Changing a nanobody against a DUF6795 domain-containing protein

The starting design is a nanobody of 114 residues, modelled with all three CDR loops against a DUF6795 domain-containing protein from Pseudomonadota. Every structure and binding effect described here is computed, and however plausible, none has been measured.

Target: MGAFDRLVLFSEVRGTVLKHGAPVAGAELIQKVVWSDNENEIAPQRAVTDEKGAFRFQPITRAAWFLRLIPAQPIMLQKIVIRYEGVEYTAWRHSKNSYDADTELDGRPIRLVCELTSQPDYDGKHYGICRAEVD

Starting design: QVQLVESGGGLVQAEGSLRLSCLVSGDVSGFAYMGWYRQAPGKQREFVARITYFDKKKYADSVRGRFTISKDNSKKTLYLQMGSLQPEDTAVYYCRLLDWDDYWGQGTQVTVSS

Predicted structure:
Amino acid sequence: MGAFDRLVLFSEVRGTVLKHGAPVAGAELIQKVVWSDNENEIAPQRAVTDEKGAFRFQPITRAAWFLRLIPAQPIMLQKIVIRYEGVEYTAWRHSKNSYDADTELDGRPIRLVCELTSQPDYDGKHYGICRAEVD
Amino acid sequence: QVQLVESGGGLVQAEGSLRLSCLVSGDVSGFAYMGWYRQAPGKQREFVARITYFDKKKYADSVRGRFTISKDNSKKTLYLQMGSLQPEDTAVYYCRLLDWDDYWGQGTQVTVSS
């Protein structure tokens, strides 16, 4: 990605929330990113699962108009939580070190399956109850 | 569990100096944004200073030139050196760590007498 492209702080995320393998409608998801050398806070994004348990977050991006204001080594601390029936689950925790899209999963789109009965663990470089789908 | 413990506050006369410390413990990424905020009685909490992972510093206009933020990664400690203190600097000072979550300390009181 060149200087005229947008900086991707958090790539697009699509996923499904399940409980005992069944879709969970009405679960709230909260997405955050901390851009470590940027002084401005980034507002959390929210989504709610549909009747198929599906959710989506659009990419979080910023324009690269002033290169001097862009950190030389990007660090974006990414987190998604799921809230359902008074319980909070860590869905995704990851440190993105590139401004390019889809580098969290080494070029693959972020497509998650989040089983609420799972214990959180690492799936490669990301942590939480969600596993990345393989194409 | 992440904890932030502020220290170094107290009573000081105008034009005096204080050094605040914030000790960070627990499981953090190591790439955190860290800062100091303050809240005077009856006012909203306001930004004072922050330091990024790459040691880039920013200050509120009201403290620029008088306060210096710094950190010591080996000690997991954030500092605020406060000089030329004025009664308007009287507030509870809070340490903030913005990591995967947003953490705040309990605060330390700074009182500047005229």
């Amino acid at each position: 990605m060149g200087a005229f492209d947008r900086l991707v702080l958090f790539s697009e995320v699509r996923g499904t929330v399940l409980k005992h393998g069944a879709p969970v409608a009405g679960a709230e998801l909260i997405q955050k990113v901390v851009w470590s050398d940027n002084e401005n806070e980034i507002a959390p994004q929210r989504a709610v699962t549909d009747e198929k348990g599906a959710f989506r977050f659009q990419p979080i991006t910023r324009a690269a108009w002033f290169l001097r204001l862009i950190p030389a080594q990007p660090i974006m601390l990414q987190k998604i939580v799921i809230r359902y029936e008074g319980v909070e689950y860590t869905a995704w925790r990851h440190s993105k070190n590139s401004y390019d899209a889809d580098t969290e999963l080494d070029g693959r789109p972020i497509r998650l399956v989040c089983e609420l009965t799972s214990q959180p663990d690492y799936d490669g470089k990301h942590y939480g109850i969600c596993r990345a789908e393989v194409d | 569990q992440v904890q932030l413990v502020e220290s170094g506050g107290g009573l000081v006369q105008a034009e005096g100096s204080l050094r605040l410390s914030c000790l960070v413990s627990g499981d953090v990424s190591g790439f955190a944004y860290m800062g100091w905020y303050r809240q005077a009685p009856g006012k909203q909490r306001e930004f004072v200073a922050r330091i990024t992972y790459f040691d880039k510093k920013k200050y509120a206009d009201s403290v620029r030139g008088r306060f210096t933020i710094s950190k010591d990664n080996s000690k997991k400690t954030l500092y605020l050196q406060m000089g030329s203190l004025q009664p308007e600097d009287t507030a509870v000072y809070y340490c903030r760590l913005l990591d995967w979550d947003d953490y705040w300390g309990q605060g330390t009181q700074v009182t500047v007498s005229s």

Residues are numbered sequentially along each chain, not by an antibody scheme. In CDR1, S29 and F31 lie against target L77, and Y33 against target E39. CDR2 meets the acidic loop holding D37 and E39, with salt bridges from binder R50 and K58 to E39, while binder Y53 and F54 cover target I75. In CDR3, L98 touches target V34, W100 rests on target L77, K79 and R93, and D101 pairs with target K32 and K79.

All changes are in the binder. Each design is made from, and compared with, the best so far, called the reference.

1. Does F54Y+K57T+L98R impair predicted binding? No, it improves it. In CDR2, Y54 keeps the phenylalanine's contacts with target Q73 and I75 but leaves D37, and position 57 has no steady contact before or after. In CDR3, R98 still touches target V34 and adds a salt bridge to E41, despite lying near the positive K32. That bridge may help, but no change is tested alone. All three are carried forward.

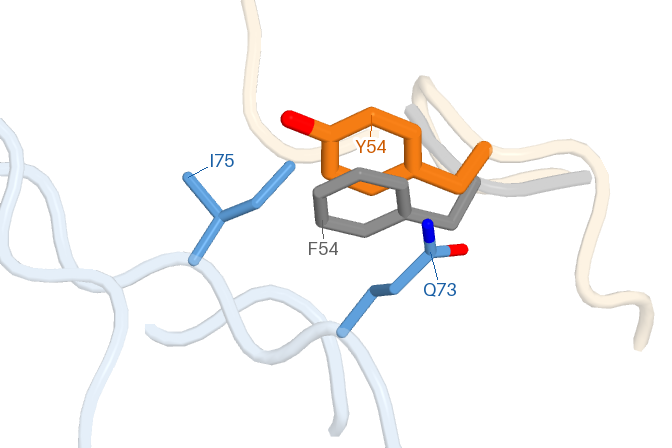
F54Y beside target Q73 and I75, with the old binder laid onto the new pose; in close-ups the old side chain is gray, the new one orange and the target blue. Only one of the repeated predictions is pictured each time, with dashes for its possible hydrogen bonds; a bond that most other predictions lack is treated as absent in the text.

2. Is A32L+Y54R+K56R predicted to bind more tightly or more loosely than the reference? Far more loosely. In the reference, A32 of CDR1 sits against target S36 and L77, Y54 against Q73 and I75, and K56 of CDR2 against P71. The variant finds no dependable pose, so its contacts cannot be read. Crowding at 32 and a charge beside the hydrophobic I75 are both possible causes.

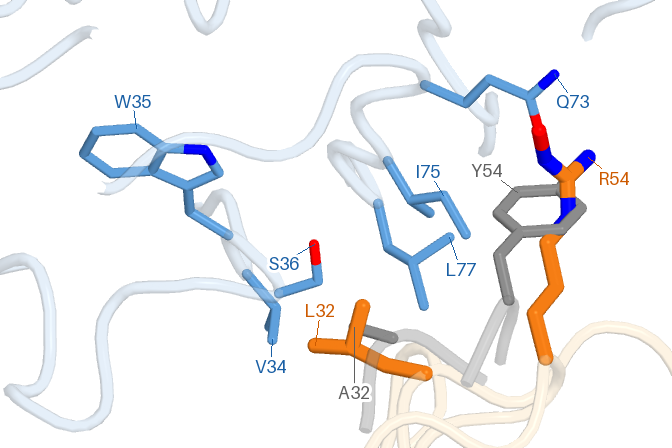
A32L and Y54R near target S36, Q73, I75 and L77.

3. Is the nanobody a worse predicted binder after A32L+D101E? Yes, much worse. Leucine again replaces the alanine beside target S36 and L77, while glutamate lengthens the CDR3 side chain that pairs with target K79. The charge is preserved, yet no reliable placement emerges. Suspicion falls on A32L, shared with design 2, though D101E is not cleared.

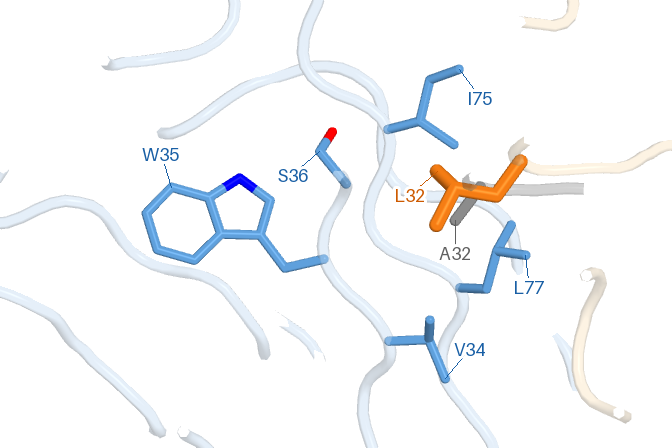
A32L among target V34, S36, I75 and L77.

4. True or false: R50H+Y54S would boost predicted affinity. False; it falls steeply. R50 in CDR2 forms salt bridges with target D37 and E39, which a shorter, mostly neutral histidine is poorly suited to replace. Serine at 54 also removes the ring that covers target Q73 and I75. Either loss could explain why the model cannot settle on a pose.

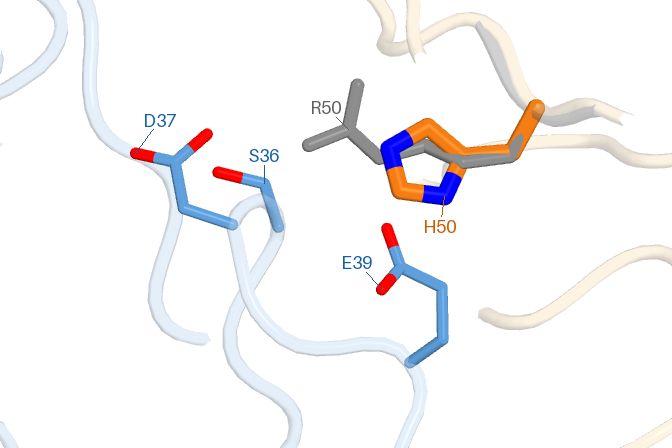
R50H near target S36, D37 and E39, with the variant laid onto the earlier pose.

5. Does F31P+K58G+D99N impair binding in the model? Yes, severely, and no trustworthy pose remains. In the reference, F31 only grazes target I75 and L77, D99 of CDR3 grazes V34 and L77, and K58 of CDR2 pairs with E39. Besides removing that pair's positive charge, the changes may disturb loop shape, since proline restricts the backbone and glycine loosens it.

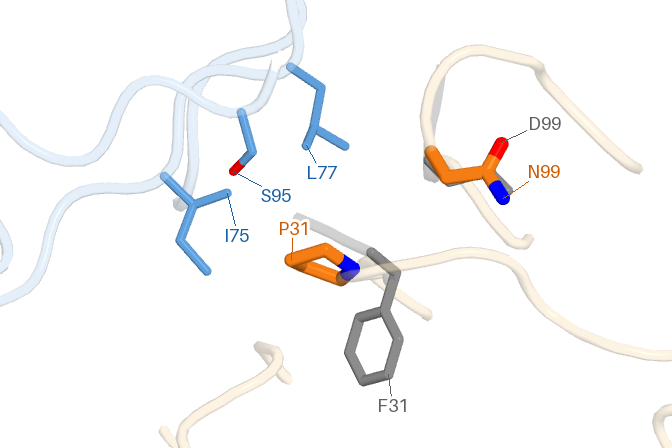
F31P and D99N near target I75, L77 and S95.

6. Should we expect Y33F to bind more tightly or more loosely than the reference? More loosely. Y33 in CDR1 rests against target S36, whereas phenylalanine scarcely reaches it. Elsewhere, binder K56 leaves target P71 and binder R98 loses its bridge to E41. Only a hydroxyl has been removed, which suggests that a purely hydrophobic ring suits this polar loop less well.

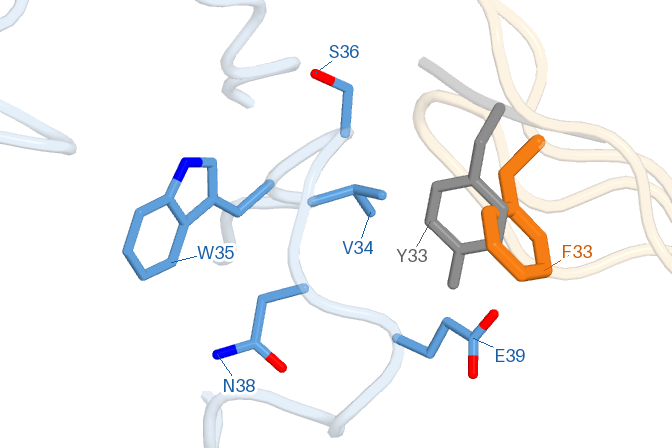
Y33F beside target S36, N38 and E39.

7. Is the nanobody predicted to be a worse binder after W100I? Yes, by a wide margin. W100 in CDR3 spreads across target L77, Q78, K79 and R93 and hydrogen-bonds to the backbone of Q78. Isoleucine is hydrophobic too, but has neither the broad ring nor its NH donor, and the variant has no convincing pose. Hydrophobicity alone appears insufficient here.

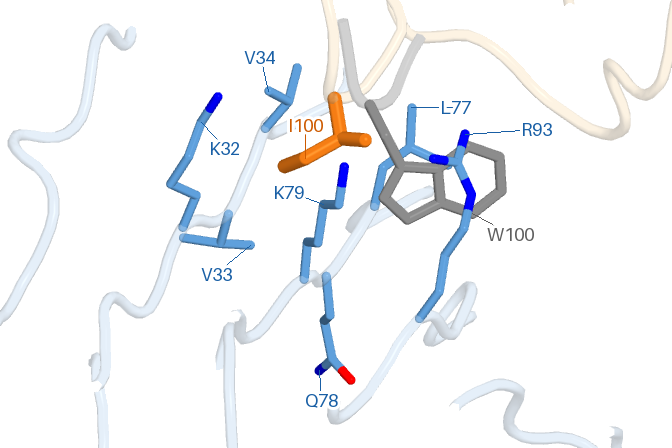
W100I near target L77, Q78, K79 and R93.

8. True or false: W100G would raise computed affinity. False; it drops sharply. Glycine removes the whole side chain from the strand surface around target L77 and R93, and again the binder cannot be placed with confidence. These two single changes point to the tryptophan as an anchor, and the reference remains design 1.

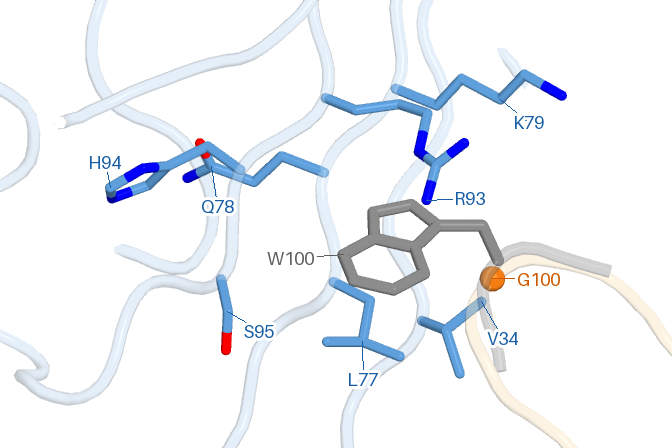
W100G near target L77, Q78, K79 and R93, with the variant laid onto the earlier pose.

9. Does S29T+Y33S impair predicted binding? No, it improves it. Both CDR1 positions touch the target less: T29 gives up a faint contact with R93, and S33 only brushes S36. The gains lie in CDR3, where R96 hydrogen-bonds to the backbone of target E39, and R98 trades its E41 bridge for hydrogen bonds to the backbone of W35 and N38. A small polar residue at 33 may let the arginines approach this loop, though its effect is not separated from S29T. Both changes are kept.

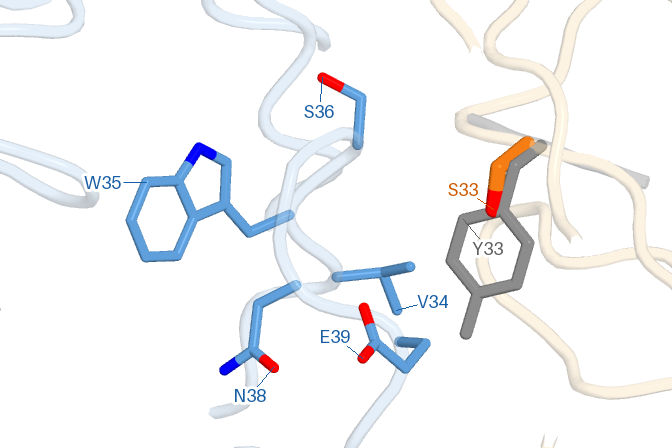
Y33S beside target W35, S36, N38 and E39.

10. Is F31I+R98Y+W100M expected to bind more tightly or more loosely than the reference? Much more loosely, with no credible pose. F31 has only light contact with target I75 and L77, but R98 holds the backbone of W35 and N38, and W100 now covers L77, Q78 and R93 through S95. Tyrosine lacks arginine's array of donors, and methionine lacks the ring. The earlier losses at 100 make W100M a likely contributor.

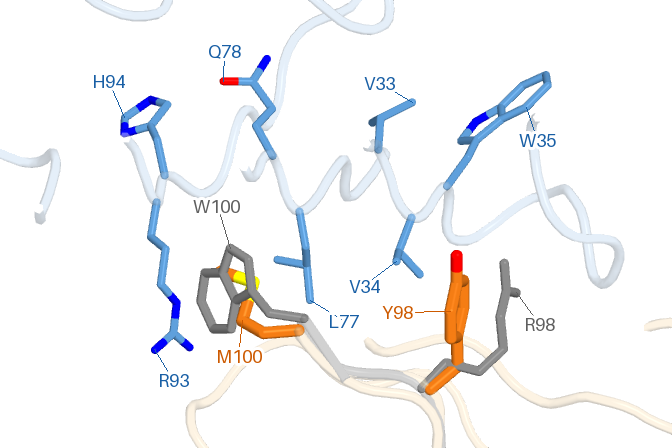
W100M and R98Y near target V34, W35, L77 and R93, with the variant laid onto the earlier pose.

11. Is the nanobody a worse binder in the model after A32L+S33R+R98Q? Yes, far worse. L32 adds target V34 and I75 to the alanine's contacts, and R33 hydrogen-bonds to the backbone of N38 and E39. However, Q98 exchanges the arginine's hold on V34, W35, N38 and E39 for a hydrogen bond to E41. The pose shifts, and binder F47 and T52 leave target E39 and S36. New contacts seem not to compensate for disturbing the earlier fit.

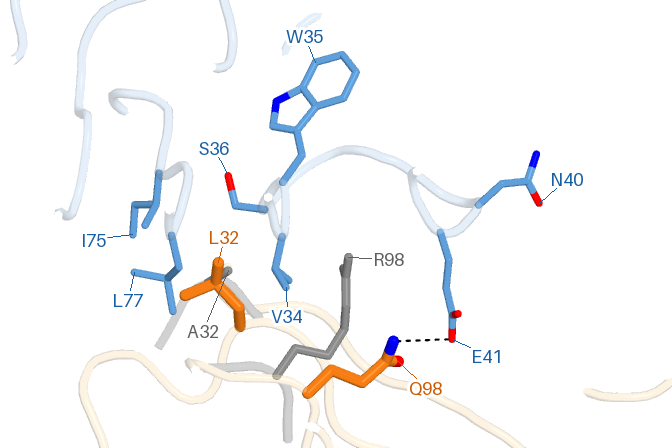
A32L and R98Q near target V34, S36, E41 and L77.

12. True or false: S33Y+K56G would boost predicted affinity. False; it goes down a long way. The restored tyrosine leans on target S36, while glycine removes the salt bridge K56 now makes with D37. Binder R96 and R98 lose their backbone hydrogen bonds and pair with target E41 instead. This largely reverses the rearrangement in design 9, consistent with a ring at 33 obstructing the arginines, although K56G may share the cost.

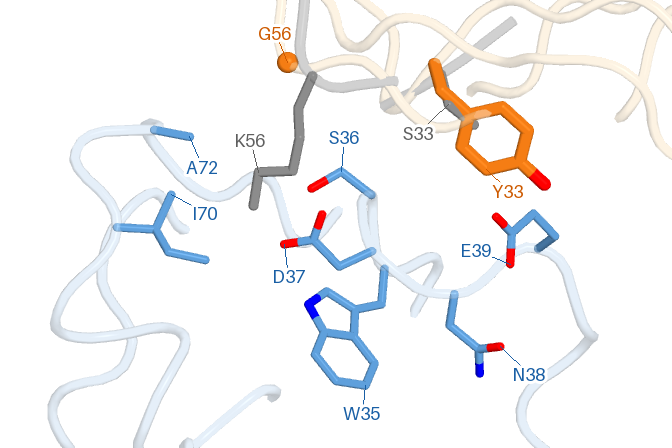
S33Y and K56G near target S36, D37, N38 and E39.

13. Does G30V impair computed binding? No, it improves it. The CDR1 glycine has no steady contact, and valine just reaches target I75. Meanwhile, the salt bridge to target E39 from binder K58 gives way to one from R98. So light a touch hardly explains the gain; valine may also steady the loop. G30V joins the reference.

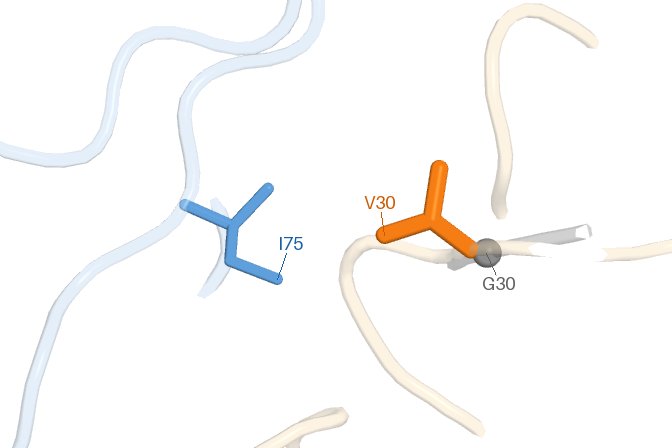
G30V beside target I75.

14. Is D101G predicted to bind more tightly or more loosely than the reference? More loosely. D101 by now only skims target K79, and glycine loses even that. The bridge to target E39 also passes back from binder R98 to K58. The aspartate may matter through attraction to the nearby lysine or by shaping CDR3.

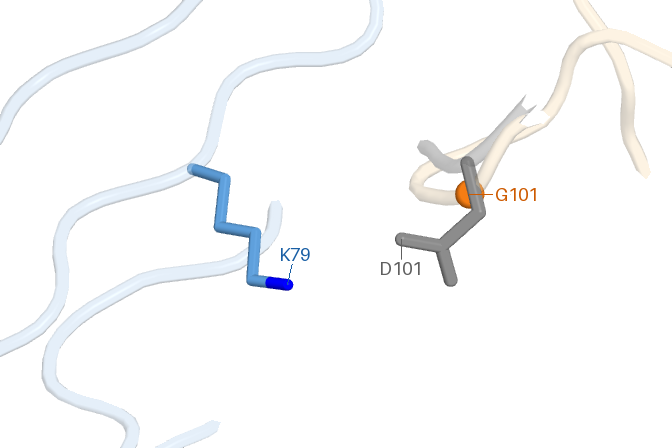
D101G beside target K79.

15. Is the nanobody expected to be a worse binder after S33Y+T52S+Y54L? Yes, very much so. Y33 lies against target E39 where serine had a hydrogen bond to it, S52 in CDR2 loosens the contact with S36, and L54 still meets Q73 and I75. Binder R96 and R98 again lose their backbone hydrogen bonds, R98 turns to target E41, and binder D102 comes near that same acid. The echo of design 12 implicates S33Y without isolating it.

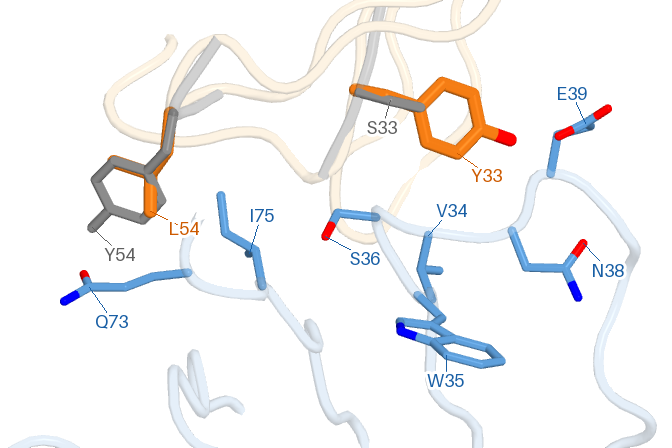
Y54L and S33Y near target S36, E39, Q73 and I75.

16. True or false: Y53F would boost predicted affinity. False; it stays about level. Y53 in CDR2 lies against target I75, while phenylalanine makes no lasting contact. Neither the hydroxyl nor that contact appears to contribute much. The reference keeps its tyrosine.

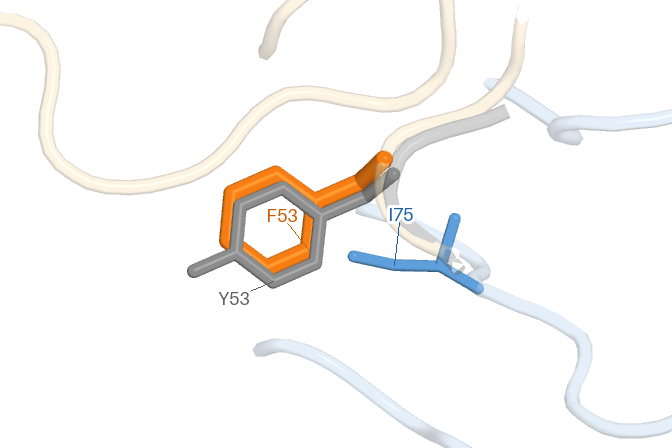
Y53F beside target I75.

The best design overall is design 13, which carries S29T+G30V+Y33S+F54Y+K57T+L98R. It is predicted to bind far better than the start, with a confidently modelled interface.

Final design: QVQLVESGGGLVQAEGSLRLSCLVSGDVTVFASMGWYRQAPGKQREFVARITYYDKTKYADSVRGRFTISKDNSKKTLYLQMGSLQPEDTAVYYCRLRDWDDYWGQGTQVTVSS

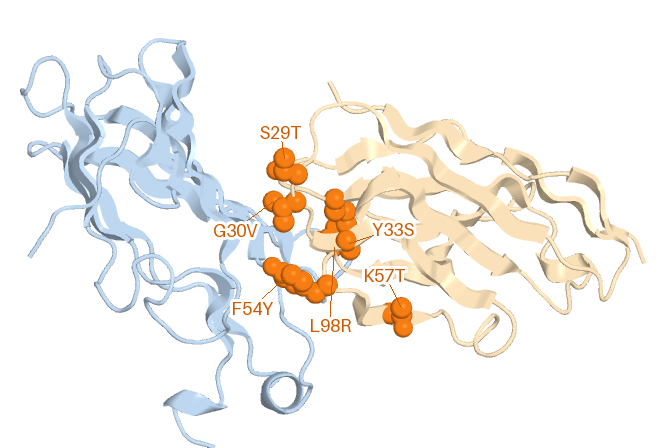
The final complex, with the target pale blue, the binder pale orange and side chains that differ from the start as orange spheres.

The predictions favor a binder that holds two main parts of this target. On the strand surface of L77, Q78, R93 and H94, they favor tryptophan at binder position 100, with its broad ring and hydrogen bond to the Q78 backbone. Around the acidic loop from S36 to E39, they favor long, positive side chains: R50 and K56 for salt bridges, R96 for a backbone hydrogen bond, and R98 for both. Small residues at binder positions 32 and 33, alanine and serine, appear to leave room for this fit. Between the two regions, binder Y54 covers target Q73 and I75. Valine is preferred to glycine at binder position 30, aspartate to glycine at 101, and position 53 accepts tyrosine or phenylalanine.

The predictions argue against replacing W100, adding bulk at 32 or 33, and removing the positive charges that face the acidic loop. The evidence is firmest for W100, since most of the other warnings come from changes made together.